A tryptophan, flanked by an isoleucine and a lysine on one helix, marks this site on the target, a HEPN domain-containing protein. The binder is a nanobody. All structures and binding outcomes here are computer predictions, with nothing measured.

Target sequence: MRTRDVDIHKAVDYLKRAEECKNAMYRSCDEREWNASVINAVHCAIAAADAFCIWKLGIRHAGERHEDAVRLFSQTAPEDDSIRKASKHLMELLNIKSESEYGENLMKEKNAILATKHAERLFDFVQNKILK

Starting binder: DVQLVESGGGLVQPGGSLRLSCAASGDTFGLNRMGWYRQAPGKQRELVATIIKRGSTLYADSVKGRFTISRDNAKNTVYLQMNSLRPEDTAVYYCNAVLIYPGLRVKDYWGQGTLVTVSS

Predicted complex (target, then binder):
Amino acid sequence: MRTRDVDIHKAVDYLKRAEECKNAMYRSCDEREWNASVINAVHCAIAAADAFCIWKLGIRHAGERHEDAVRLFSQTAPEDDSIRKASKHLMELLNIKSESEYGENLMKEKNAILATKHAERLFDFVQNKILK
Amino acid sequence: DVQLVESGGGLVQPGGSLRLSCAASGDTFGLNRMGWYRQAPGKQRELVATIIKRGSTLYADSVKGRFTISRDNAKNTVYLQMNSLRPEDTAVYYCNAVLIYPGLRVKDYWGQGTLVTVSS
Repeated sequence: MRTRDVDIHKAVDYLKRAEECKNAMYRSCDEREWNASVINAVHCAIAAADAFCIWKLGIRHAGERHEDAVRLFSQTAPEDDSIRKASKHLMELLNIKSESEYGENLMKEKNAILATKHAERLFDFVQNKILK
Repeated sequence: DVQLVESGGGLVQPGGSLRLSCAASGDTFGLNRMGWYRQAPGKQRELVATIIKRGSTLYADSVKGRFTISRDNAKNTVYLQMNSLRPEDTAVYYCNAVLIYPGLRVKDYWGQGTLVTVSS
């Protein structure tokens, strides 16, 4: 799997990016802009996972494969049972990203609500672990 | 397995200094991140400072400018220089190490802790 070295103090910057995407996700959802909400949910998830990998290991995923990104994230705390749930949220959001790249159809309210729940839960996991 | 042994704790007056050391031994291939956490009675453990093999560091805001983390990669040892100590720095200080084994298998190790008491 491909990774990139990142200075660990930048984990705070990646978490800030994730939080800004989370806020944009909420605003888009409130405005019934379902596609924008899903896009920001995915960006929140990617930035949050990257923040955690950078903080834990000083690296982030730099390849093209979603399975490798989830595997790197899940390996950061393999003895922590809660990371399996967080990894599942990440996988769901990366699968939505893939569907968006191939899909001919607009995202609907149901998609945005599910993406929001996954992004929230992943972000909360990271925020609660990265600062403690 | 890896063993972490902390030293350097003790009793010191406010404004004083201490230097903590933590040596890693055993199967240390893949040693990447080392750092210090602390836990005061009745509080959650919190990050104090951490440093990766490449030398990049991260400090808790409460210790910036007062504490300095450094490492000696040849000795697999991390140090925490604690200056301008305050009573609120009183805690058990734990060494932490993160190793990356082949296959990107990540494992955390923890020391037994060393007590730092800052008392007037």

Each variant is built on the baseline, the best binder so far, and compared with it.

The first variant combines I51W, I52Y, V106Y and D108F. In CDR2, Ile51 grazes target Ile8 and Ile52 rests against it. In CDR3, Val106 lies on target Leu57, Gln75 and Thr76, and Asp108 forms a salt bridge with target Lys56. The thing to know about this set is that it greatly weakens the predicted interaction. No reliable pose emerges; so much aromatic bulk may crowd the interface.

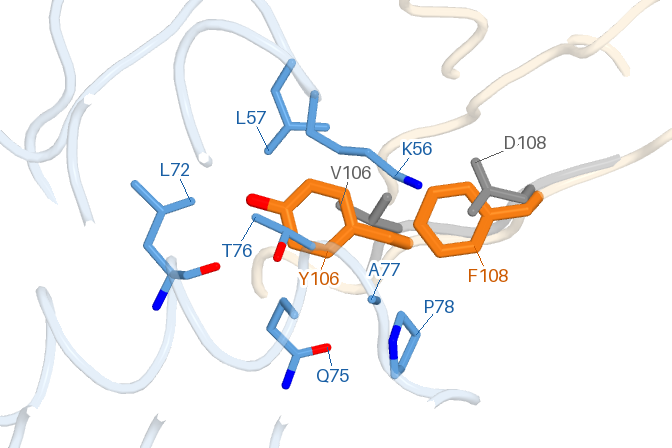
V106Y and D108F overlaid on the baseline pose near target Lys56, Leu57 and Gln75, with old side chains gray, new ones orange and target residues blue. Only one of the repeated predictions is pictured each time, with dashes for its possible hydrogen bonds; the text goes by what most predictions agree on, which may be fewer bonds.

Next come F29S, I52N, V106I and D108E. Binder Phe29 has no lasting contact, while the others meet target Ile8, the Leu57 patch and Lys56, respectively. Against the target, this variant is predicted to perform far worse than the baseline. Its placement is uncertain, so contacts cannot explain why.

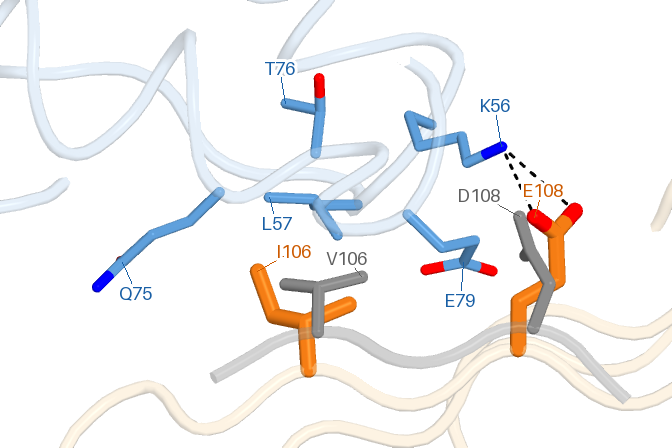
V106I and D108E beside target Lys56, Leu57 and Gln75.

R54Y, T57I, L58V and V98F follow. Binder Arg54 pairs with target Asp5 and hydrogen-bonds to the Val6 and Gly58 backbone. Binder Leu58 covers target Ile8 and His9, which Thr57 only brushes, and Val98 leans on target Lys56. Predicted affinity after these changes stands far below the baseline's. No dependable pose results; losing arginine's charge beside an acidic loop may contribute.

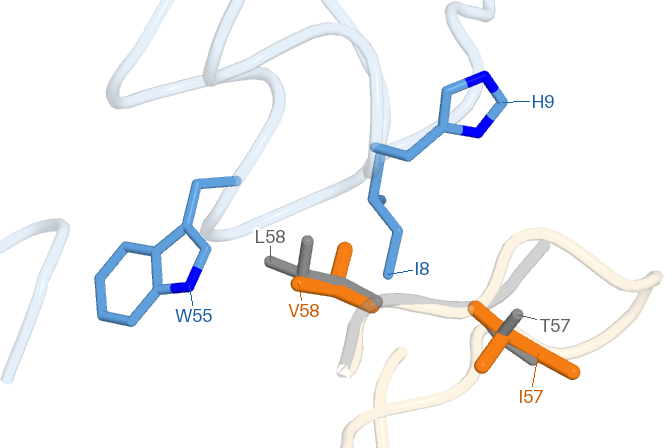
L58V and T57I overlaid on the baseline pose near target Ile8, His9 and Trp55.

N32D, I51L, R54G and L58V alter the CDR2 contacts around target Asp5 and Ile8, plus CDR1 Asn32, which hydrogen-bonds to the target's Leu57 backbone. Introduced into the binder, they give a severely compromised computed affinity. The complex is unresolved, though removing Arg54 is again a possible cause.

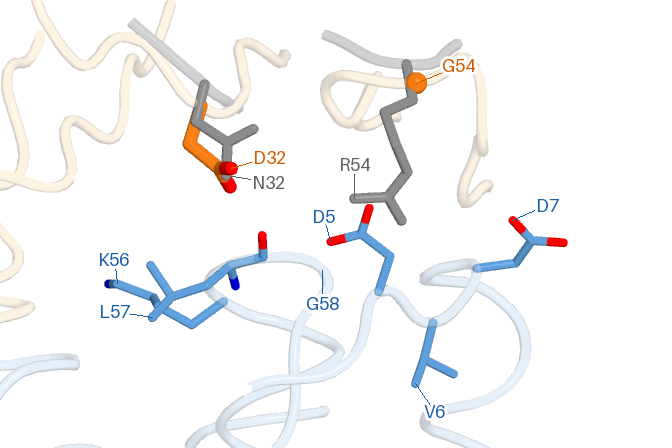
R54G and N32D overlaid on the baseline pose near target Asp5, Val6 and Leu57.

Another variant carries I52D, T57K, L58F and R105K. The old CDR2 residues cluster around target Ile8, and CDR3 Arg105 skims target Gln75. Following these changes, the binder is predicted to bind more strongly, and it becomes the baseline. Phe58 reaches target Ile8, Val12, Trp55 and Ile130, while Asp52 hydrogen-bonds to the Ile8 backbone despite the like charge of target Asp7 nearby. Binder Arg33 and Leu47 also engage Trp55, and Ser56 bonds to target His9. An aromatic ring plausibly suits this hydrophobic patch, but no change is isolated.

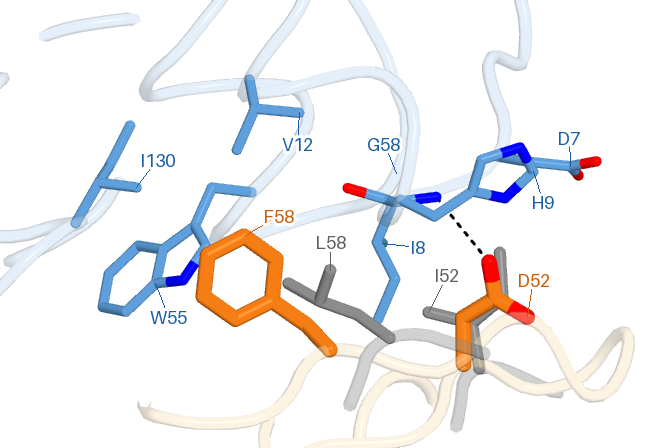
L58F and I52D among target Asp7, Ile8, Val12, Trp55 and Ile130.

N32T, S56R, V106S and D108N come next. Binder Ser56 sits against target Asp7 and hydrogen-bonds to Ile8 and His9. Asn32 brushes target Leu57, Val106 covers Leu57 and Gln75, and Asp108 pairs with target Lys56. For this variant, the modelled interface binds far worse. No pose is convincing; arginine may be too large for the serine's niche.

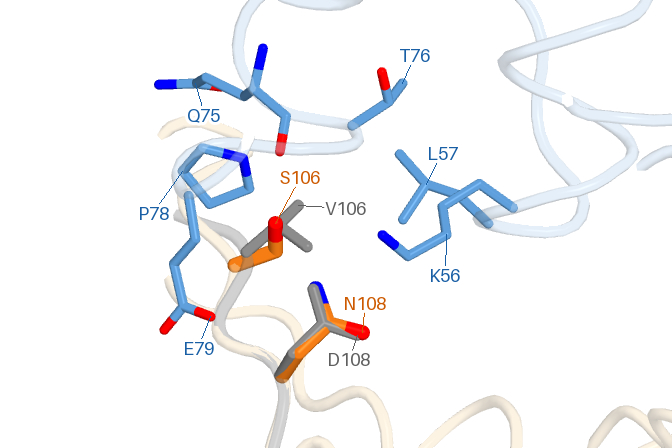
V106S and D108N overlaid on the baseline pose near target Lys56, Leu57 and Thr76.

R33L, F58M, V98Y and D108F replace the ring on the hydrophobic patch and the binder residues surrounding target Lys56. Of these, Arg33 also bonds to the target's Trp55 backbone. The point to note is that the set sharply weakens the computed interaction. With no trustworthy pose, the loss of that bond and the ring is only a possible explanation.

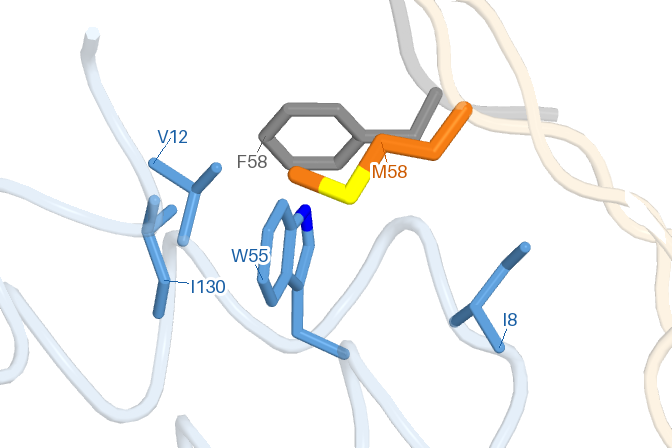
F58M beside target Ile8, Val12, Trp55 and Ile130.

G103D alone changes a CDR3 glycine that grazes target Gln75. Against the target, it is predicted to perform about on par with the baseline, which stays. The aspartate finds no steady partner, probably leaving its charge in solvent.

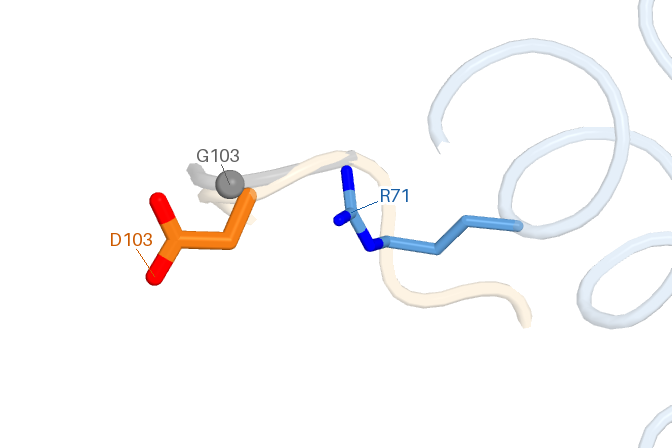
G103D with target Arg71.

R54H, S56F, F58I and V98E arrive together. Binder Arg54 now pairs with target Asp5 and Asp7, Ser56 and Phe58 flank target Ile8, and Val98 meets target Lys56. Expected affinity afterward stands far below that of the baseline. The binder has no settled position, perhaps because CDR2 loses both charge and fit.

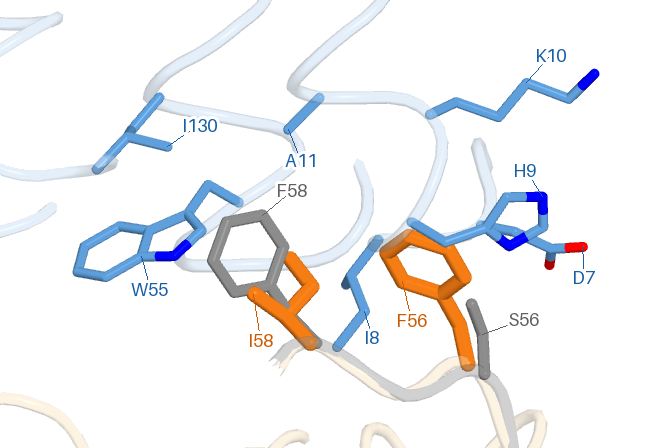
F58I and S56F overlaid on the baseline pose near target Asp7, Ile8, His9 and Trp55.

R33G, D52E, S56T and F58M change the hydrophobic patch's partner and binder residues that bond to the target backbone at Trp55, Ile8 and His9. Once introduced, they leave predicted affinity badly compromised. No clear pose forms. Backbone hydrogen bonds need precise geometry, so even conservative replacements could disturb them.

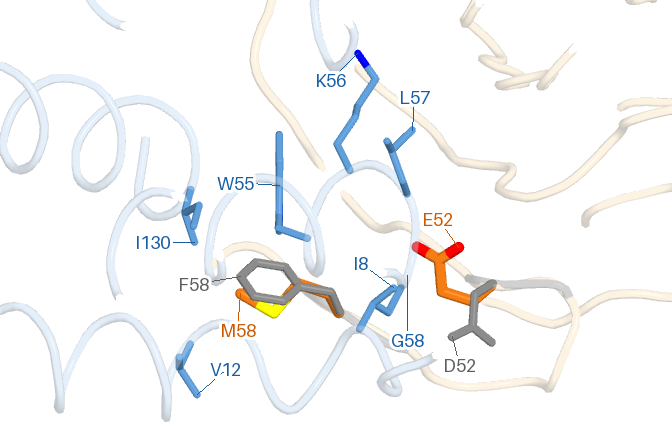
F58M and D52E overlaid on the baseline pose near target Ile8, Val12 and Trp55.

T50M changes a CDR2 threonine that barely reaches target Ile8. Following T50M, the binder is expected to bind more strongly, and the change joins the baseline. Met50 presses against target Ile8 and Trp55. The credit belongs to this lone change, whose longer, flexible, nonpolar side chain probably fills space that threonine leaves open.

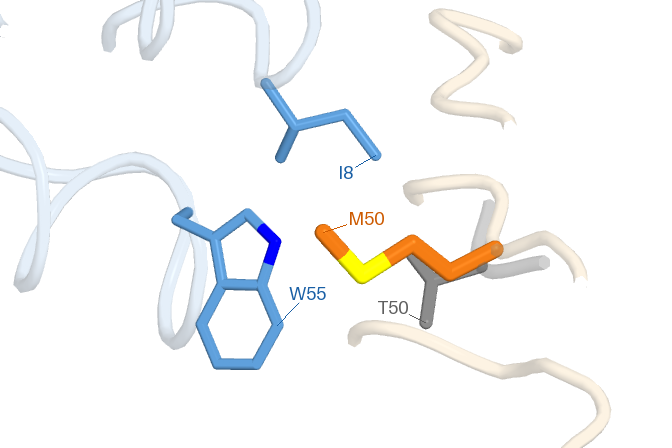
T50M beside target Ile8 and Trp55.

M50T, K57T, V106I and D108E are then combined. Binder Met50 contacts target Ile8 and Trp55, Lys57 skims target Ile8 and His9, and the CDR3 pair meets target Leu57, Gln75 and Lys56. For this variant, the interface is computed to bind far worse. Its pose is unreliable, and lost methionine packing is likely part of the cost.

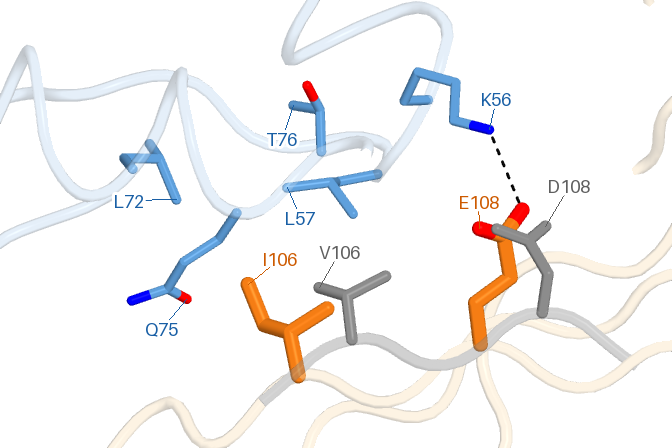
V106I and D108E near target Lys56, Leu57, Leu72 and Gln75.

K105S shortens a CDR3 lysine that lightly touches target Gln75. The thing to know is that it leaves the predicted interaction essentially alone, so the baseline holds. Serine makes no lasting contact, suggesting that this side chain matters little in this pose.

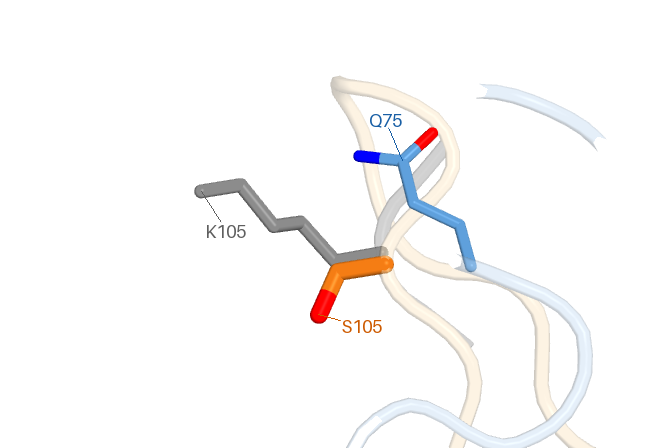
K105S with target Gln75.

N32S changes a CDR1 asparagine now in only glancing contact with target Leu57. Against the target, the modelled variant performs roughly level with the baseline and is not kept. Serine brushes the same residue, so little seems gained or lost.

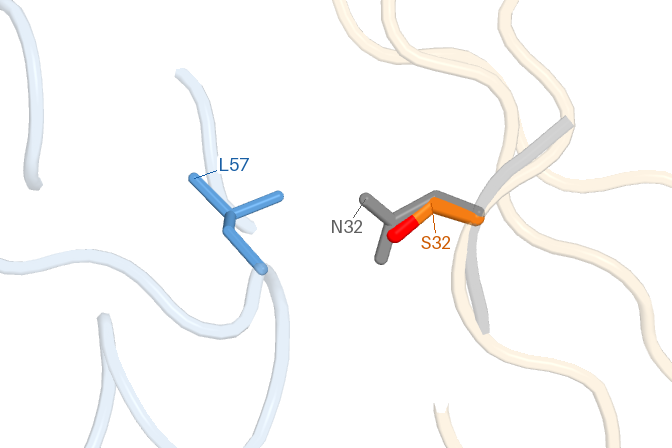
N32S with target Leu57.

F29S, M50T, V106I and D108E follow. Binder Phe29 has no steady partner, Met50 lies on target Ile8 and Trp55, Val106 on target Leu57 and Gln75, and Asp108 pairs with target Lys56. Predicted affinity after these changes stands below the baseline's. Ile106 and Glu108 preserve their predecessors' contacts and Ser29 makes none, but Thr50 merely grazes Ile8, and binder Arg33 nears the like-charged Lys56. Thinner packing at position 50 is the likeliest cause.

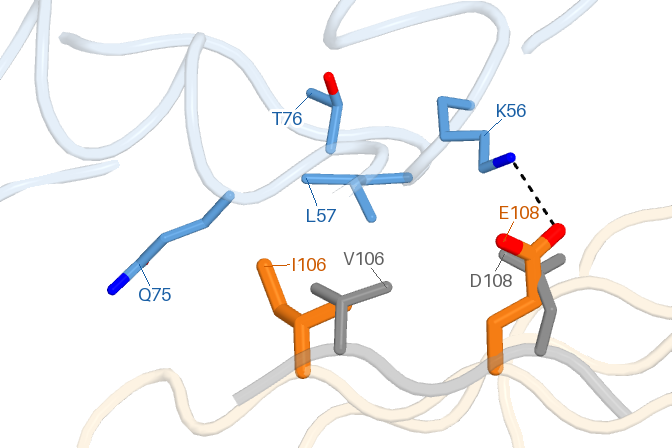
V106I and D108E beside target Lys56, Leu57, Gln75 and Thr76.

K53S, K57T, V106S and D108E form another set. Binder Lys53 and Lys57 make little or no contact, Val106 rests on target Leu57 and Gln75, and Asp108 bridges to target Lys56. Introduced together, they give an improved predicted affinity and are carried forward.

The pose shifts. Binder Ser106 lies against target Lys56, hydrogen-bonds to its backbone and makes a main-chain bond with target Thr76, while Glu108 has no steady partner. Binder Arg33 moves off Lys56 onto target Ile8 and Trp55, and framework Tyr37 bonds to the target's Ile130 backbone. Binder Met50 loses its packing on Ile8, and Ser56 its bond there. The new arrangement apparently outweighs the lost salt bridge, though no single change can claim the gain, and V106S also appears in a much weaker predicted binder.

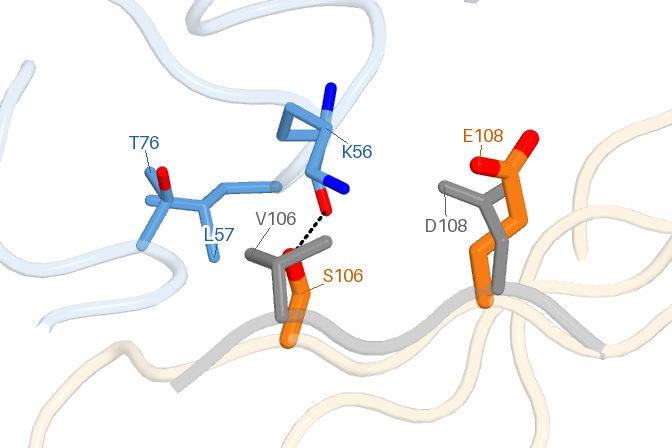
V106S and D108E near target Lys56, Leu57 and Thr76, with the old binder overlaid on the new pose.

D52Y, R54S, S56A and G103D are tried on this baseline. Binder Asp52, Arg54 and Gly103 hydrogen-bond to target Ile8, Val6 and Gln75, respectively, and Arg54 and Ser56 both meet target Asp7. Following these changes, the binder is predicted to bind far more weakly. No credible pose remains, plausibly because CDR2 loses its polar contacts.

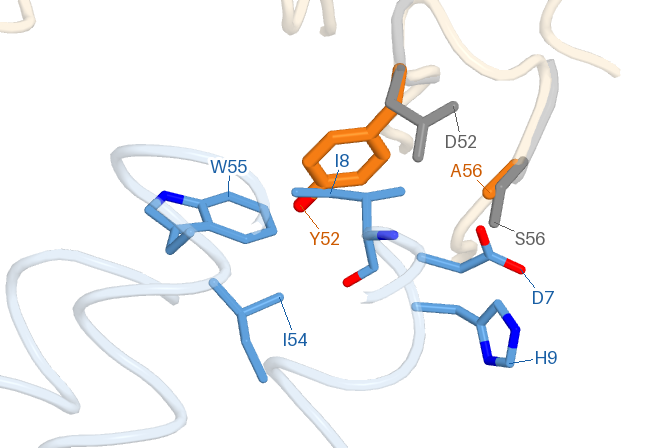
D52Y and S56A overlaid on the baseline pose near target Asp7, Ile8 and Trp55.

The best design carries T50M, I52D, K53S, L58F, R105K, V106S and D108E, and is predicted to bind far better than the start, with a confidently modelled interface.

Final binder: DVQLVESGGGLVQPGGSLRLSCAASGDTFGLNRMGWYRQAPGKQRELVAMIDSRGSTFYADSVKGRFTISRDNAKNTVYLQMNSLRPEDTAVYYCNAVLIYPGLKSKEYWGQGTLVTVSS

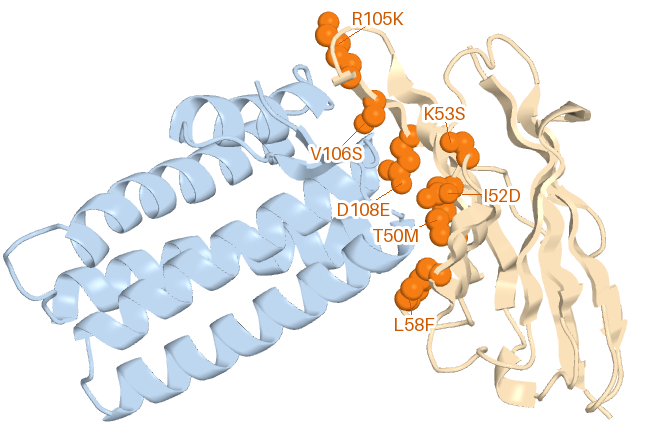
The whole final complex, with the target pale blue, the binder pale orange and side chains that differ from the start as orange spheres.

The predictions favor a binder that covers the target's hydrophobic patch around Ile8, Val12 and Trp55. The clearest evidence is for a long nonpolar side chain at binder position 50, where methionine joins Arg33 and framework Leu47 on Trp55. An aromatic ring at 58, finally resting on target His9 and Val12, also appears useful.

Around that patch, they favor polar contacts to the target backbone: small side chains at binder 52 and 106 (aspartate and serine), and arginines at 33 and 54, the latter also pairing with target Asp7. Binder Ser56 stays small beside Asp7, while Ile100 and Leu104 supply nonpolar cover for target Leu57 and Ile59. These preferences rest on grouped changes or on the final pose alone.

Single changes at binder 32, 103 and 105 make little predicted difference before the pose shifts, and the final pose does without a salt bridge from 108. The predictions disfavor sets that remove Arg33 or Arg54, shrink Met50 or Phe58, or put bulky side chains at 52, 56 or 98.